# A nanobody against PTS lactose/cellobiose transporter subunit IIA

The starting design is a nanobody that lies across the helices of its target, the PTS lactose/cellobiose transporter subunit IIA from Bacillota, using its CDR loops and part of its framework.

Target sequence: MNNLELSSFKIISSVGMAKSSYIEAMNAAEKGNFDLADEKIKEGEKFFSEGHEAHSGLIQQESSGDDIKLSLLLMHAEDQLMSAETIKIMAKEVIKLNNRIQNL

Starting nanobody: ELQLVESGGGLVQAGGSLTVSCAASGFTFSNTMMHWSRQAPGKERELVATIMPGYPPQYADTVKGRFTISRDNAKNTLYLQMNSLKPEDTAMYYCARYDFAGLGLIYWGQGTQVTVSG

Structure prediction before any mutation:
């Protein structure tokens, strides 16, 4: 497996864990467990950082003049990074809303 | 309904071997990216091994050379063969499915406990 495939695998796997953690955070907040919700956001951010580190390796490779071969695997890895950031933003808003509802 | 049921965990001496397995249903197993992950008490979840059709298996550095992921598509079963076990391998082991065609989420089962003594 070359560095591109390895990096794509790492991005996909780590970001998948991040997205699942963010969903767990929203579920926890819906049940009023805001401590668990915060733990799950932090867990998701840690998994996201692992994927972002692998992605930074790809950027370094391209900026040094090495060709990067496009593939469906790489394109999926790229779109999942964006998807995870979007879900994190939504999860934080869902937590805010549930906290506000509990204080009504 | 998607189900992932892990089994084969237990107590094993350091240096020993153990195979855990995962019975899968509710999706097309043969074309699915599957994982083993683990979580020790007080520790974060860790991806251990990944298998994807058409690609070589991938392993965490901490288990590379000692663990082997494999699949039996006829039985819809995922395996993790663990050799040269160490006390730090003690954890709950989870079979996990990555939904490549869907939302890119990881779904996992209830886990099976592996305890390495000595």
């Amino acid at each position: 497996m070359n560095n591109l495939e390895l990096s794509s695998f790492k991005i996909i796997s780590s970001v998948g864990m991040a997205k699942s953690s963010y969903i767990e955070a929203m579920n926890a907040a819906e049940k009023g467990n805001f401590d668990l919700a915060d733990e799950k956001i932090k867990e998701g951010e840690k998994f996201f950082s692992e994927g972002h580190e692998a992605h930074s390796g790809l950027i370094q490779q391209e900026s040094s003049g090495d060709d990067i071969k496009l593939s469906l695997l790489l394109m999926h890895a790229e779109d999942q990074l964006m998807s995870a950031e979007t879900i994190k933003i939504m999860a934080k808003e869902v937590i805010k809303l549930n906290n506000r509802i509990q204080n009504l | 309904e998607l189900q992932l049921v892990e089994s084969g965990g237990g107590l094993v001496q350091a240096g020993g071997s153990l195979t855990v397995s995962c019975a899968a249903s509710g999706f097309t197993f043969s074309n699915t990216m599957m994982h083993w992950s683990r979580q020790a008490p007080g520790k974060e979840r860790e991806l251990v091994a990944t298998i994807m059709p058409g690609y070589p298996p991938q392993y965490a550095d901490t288990v590379k050379g000692r663990f082997t992921i494999s699949r039996d598509n006829a039985k819809n079963t995922l395996y993790l063969q663990m050799n040269s076990l160490k006390p730090e391998d003690t954890a709950m082991y989870y079979c996990a499915r990555y939904d490549f065609a869907g939302l890119g989420l990881i779904y996992w089962g209830q886990g099976t406990q592996v305890t390495v003594s000595g």

Residues are numbered sequentially along each chain, not by an antibody scheme, and belong to the nanobody unless marked as the target's. M33 of CDR1 joins M52 and Y55 of CDR2 around target F9, while CDR3 spans target K19, S20 and H76. In the framework, L47 and W108 rest on target M17, and E44 and R45 form salt bridges. All structures and outcomes here are computed predictions, untested by experiment.

Each variant is compared with the parent sequence, the best design up to that point.

## The CDR3 flank and CDR2

L105T puts a small polar side chain in place of a CDR3 leucine lying against target K19 and I23. The variant ranks about level with the parent sequence and is not kept. Threonine retains only the contact with target K19, which suggests that reaching target I23 matters little.

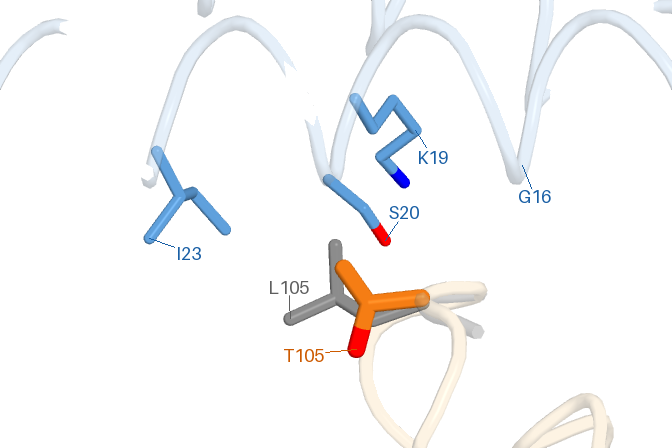
L105T near target K19 and I23, with the old side chain gray, the new one orange and target residues blue. In every panel, a dashed line is a polar contact in that particular model; a bond that most other predictions lack is treated as absent in the text.

T50L+Y55Q+G104Q alters CDR2 and CDR3. T50 grazes target S13, Y55 covers target M1, E5, F9 and L73, and G104 skims target G16, K19 and Q80. The calculation strongly disfavors the combination. No reliable bound arrangement emerges, so lost aromatic packing and added bulk are only possible causes.

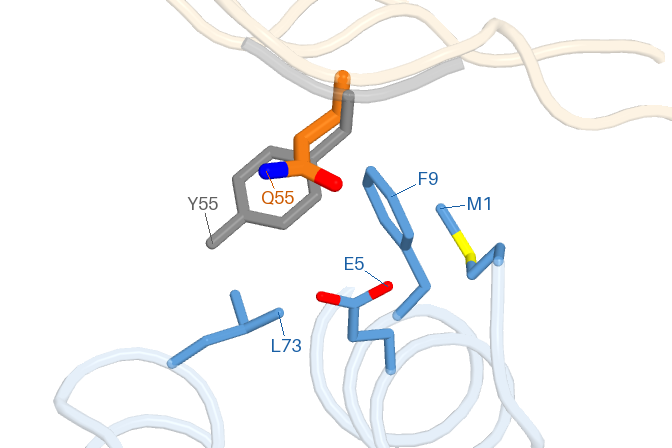
Y55Q, overlaid on the parent's pose, with target M1, E5, F9 and L73.

H35S+Y55F+I106Q changes the same tyrosine, a CDR1 histidine touching target S13, and a CDR3 isoleucine on target G16 and M17. The ranking hardly moves, and the parent sequence stays. S35 loses its contact and F55 leaves target F9, while Q106 keeps its neighbors and hydrogen-bonds to the backbone of target S13. Gains and losses may cancel.

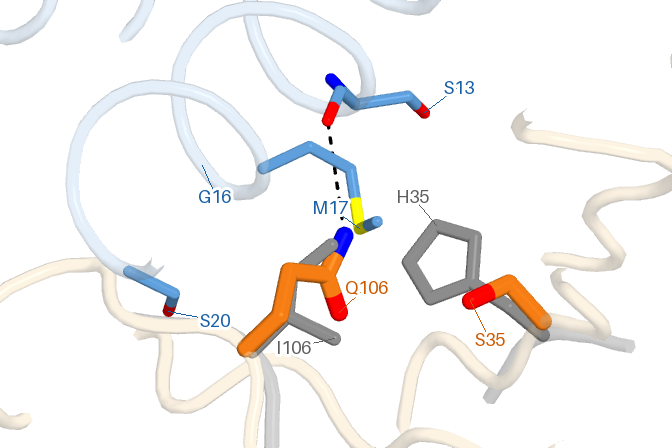
I106Q and H35S with target S13, G16, M17 and S20.

P56M replaces a CDR2 proline resting on target M1. The calculation has no clear preference, so proline remains. Methionine only brushes target F9, implying that the original contact is dispensable.

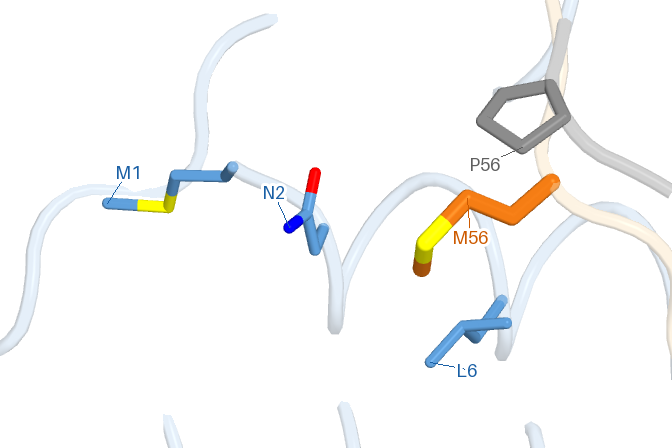
P56M beside target M1, N2 and L6.

## CDR3 around target K19

L105I moves the branch point of the side chain touching target K19 and I23. It ranks about the same and is set aside. Isoleucine adds target S20, and W108 gains hydrogen bonds to target S20 and E24, but L47 leaves target S13. Extra contacts need not make a better design.

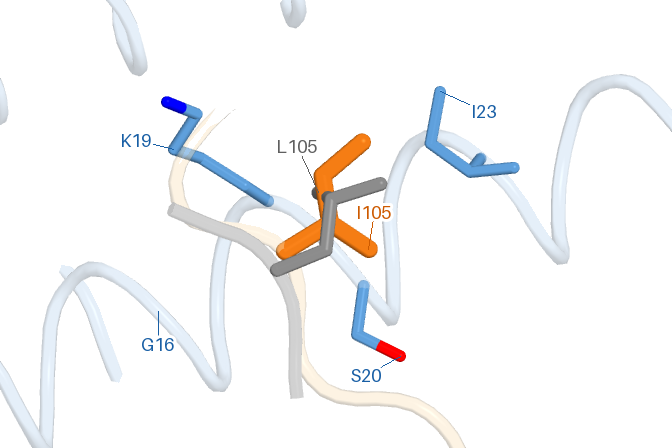
L105I with target K19, S20 and I23.

L105F offers those same neighbors, target K19 and I23, an aromatic ring. The result is another tie, and leucine stays. The ring extends to target I87, while I106 loses its backbone hydrogen bond to target S20. Position 105 appears tolerant of different sizes and shapes.

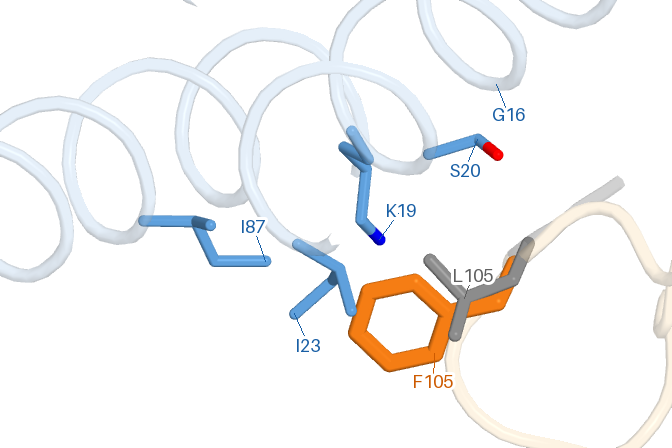
L105F with target K19, I23 and I87.

L103I changes a residue whose backbone hydrogen-bonds to target K19. The modelled interface holds steady, leaving the parent sequence in place. The bond persists, as is reasonable for a main-chain interaction after a conservative swap.

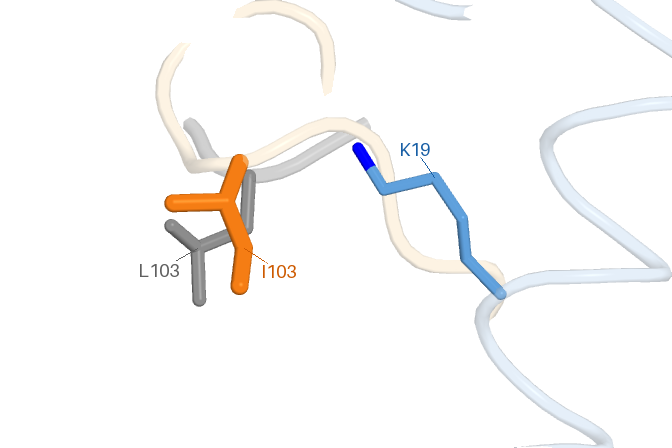
L103I beside target K19.

G104D adds a carboxylate where glycine lightly meets target G16, K19 and Q80. Neither favored nor disfavored, it is not adopted. Aspartate lies against target Q80 and hydrogen-bonds to target H76, but Y98 loses its own bond to that histidine, so one interaction may simply replace another.

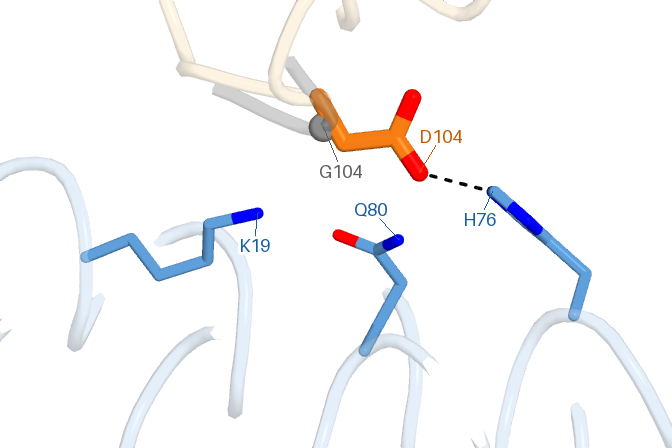
G104D among target K19, H76 and Q80.

## The loops facing target F9, I12 and H76

Y55N+Y98H+I106L shrinks two aromatic residues and reshapes an aliphatic one. Y55 covers the patch around target F9, and Y98 in CDR3 touches target I12 and hydrogen-bonds to target H76. I106 lies on target G16 and M17, its backbone bonded to target S20. The modelled interface improves greatly, and this becomes the parent sequence.

N55 keeps only target F9, H98 keeps target I12, and L106 stays on target G16 and M17. New hydrogen bonds link the F100 backbone to target H76 and W108 to target S20. CDR3 may settle better against the helices, though this variant cannot assign credit to any one mutation.

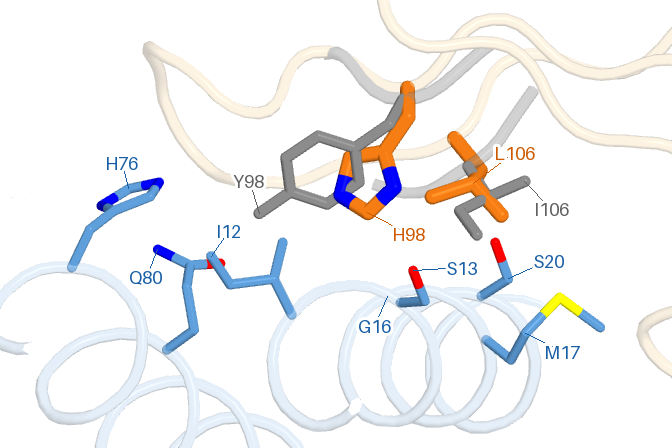
Y98H and I106L with target I12, G16, M17, S20 and H76.

L103G removes the side chain from the residue whose backbone bonds to target K19. The variant ranks lower and is dropped. That bond survives, while N55 leaves target F9 and T50 and Q58 move onto it. The contacts give no clear explanation; since isoleucine was tolerated earlier, glycine may make the loop too flexible.

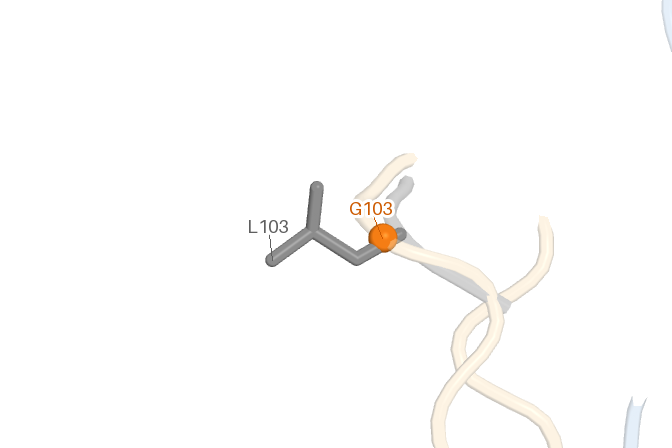
L103G, with no target residue close enough to be drawn.

N55Y restores tyrosine where asparagine touches only target F9. The calculation favors it, and it is carried forward. The ring reaches target M1 and L73 as well, probably covering this largely nonpolar patch better. The earlier gain therefore seems to come from Y98H, I106L or both, in spite of Y55N.

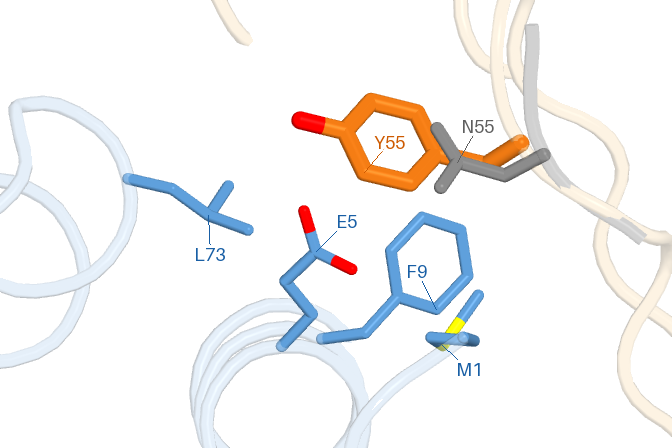
N55Y with target M1, E5, F9 and L73.

F100Q replaces a CDR3 phenylalanine that contacts target I12, L73 and H76 and bonds to that histidine through its backbone. The modelled interface improves, giving a new parent sequence. Glutamine keeps just the backbone bond, while M33 gains target S13, Y55 target E5 and Q58 target L6; L105 eases away from target K19 and I23. Removing the ring may let CDR1 and CDR2 sit closer, although the local contacts alone do not explain the gain.

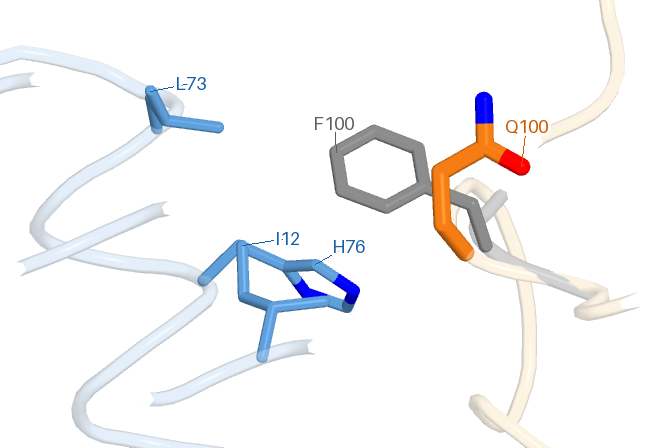
F100Q beside target I12, L73 and H76.

## CDR1 and its neighbors

M33L+L103D+L105V changes the methionine lying across target F9, I12 and S13, the leucine backbone-bonded to target K19, and the leucine now only grazing target K19 and I23. The variant ranks far lower and is discarded. L33 makes only glancing contact, D103 keeps the backbone bond, and V105 meets target I23. Lost methionine packing is a plausible cause, but the other mutations could contribute.

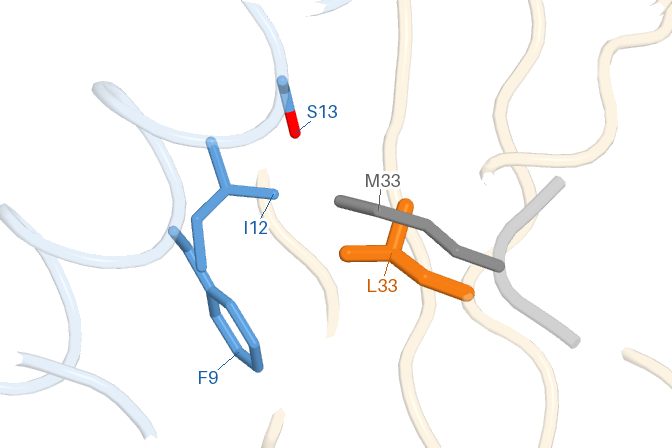
M33L with target F9, I12 and S13.

M33A alone shortens the side chain spanning target F9, I12 and S13 to a methyl group. The modelled interface deteriorates sharply, so methionine stays. Alanine has no lasting target contact, which supports the idea that this surface needs methionine's long, flexible, nonpolar reach.

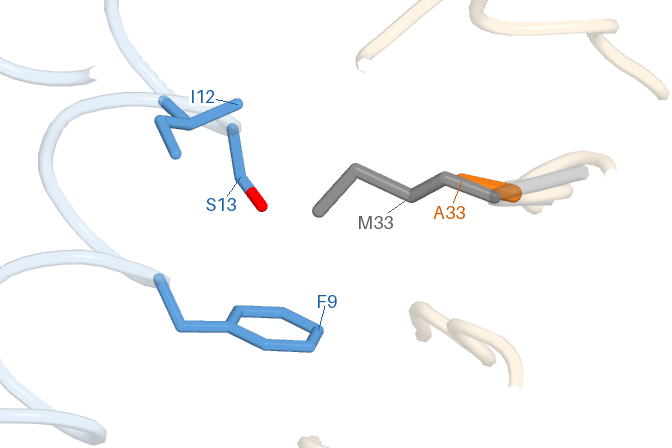
M33A with target F9, I12 and S13.

F29S replaces a CDR1 phenylalanine that has no consistent contact with the target. It is disfavored and not retained. Serine makes no steady contact either, and Q100 loses its backbone bond to target H76. The effect is presumably indirect: a phenylalanine here often supports CDR1 from inside the fold.

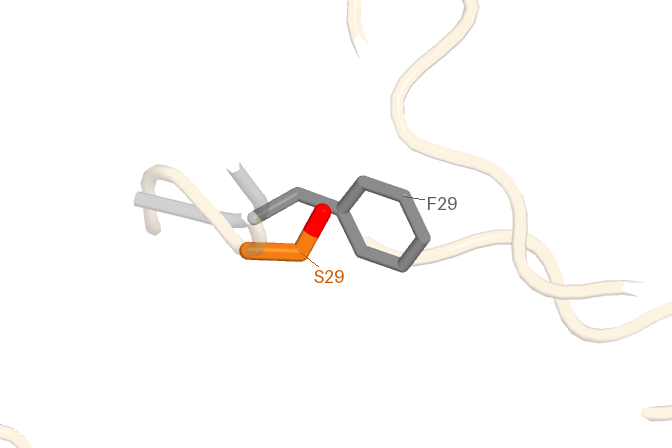
F29S, with no target residue near enough to show.

T50L enlarges a CDR2 threonine that now sits against target F9. The variant ranks far below the parent sequence, which stands. Leucine merely brushes target S13, while H35 loses target S13 and Q58 loses target F9. The bulkier side chain probably disturbs its neighbors' fit, which may also have hurt T50L+Y55Q+G104Q.

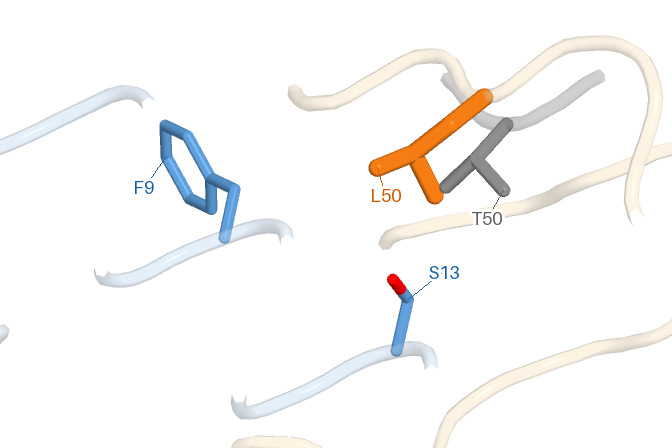
T50L beside target F9 and S13.

## The whole interface

The best design carries Y98H+F100Q+I106L. It ranks far higher than the start, and its interface is predicted with confidence.

Final nanobody: ELQLVESGGGLVQAGGSLTVSCAASGFTFSNTMMHWSRQAPGKERELVATIMPGYPPQYADTVKGRFTISRDNAKNTLYLQMNSLKPEDTAMYYCARHDQAGLGLLYWGQGTQVTVSG

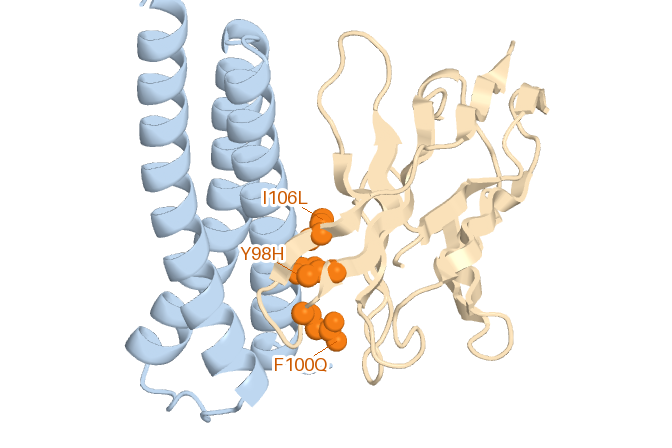
The final complex, with the target pale blue, the nanobody pale orange and side chains that differ from the start as orange spheres.

The predictions favor nonpolar coverage around target F9, with a long methionine at 33, an aromatic tyrosine at 55 and a compact threonine at 50. In CDR3 they favor H98 on target I12 together with L106 on target G16, M17 and S20, and glutamine over phenylalanine at 100. Backbone hydrogen bonds tie positions 100 and 103 to target H76 and K19, respectively.

The framework keeps L47 and W108 on target M17, E44 paired with target K46, and R45 with target E24 and E43, although no mutation tests these residues. Positions 56 and 105 appear permissive. The calculations argue against truncating M33, putting leucine at 50, or stripping the side chains from F29 and L103, which seem to matter even without packing against the target.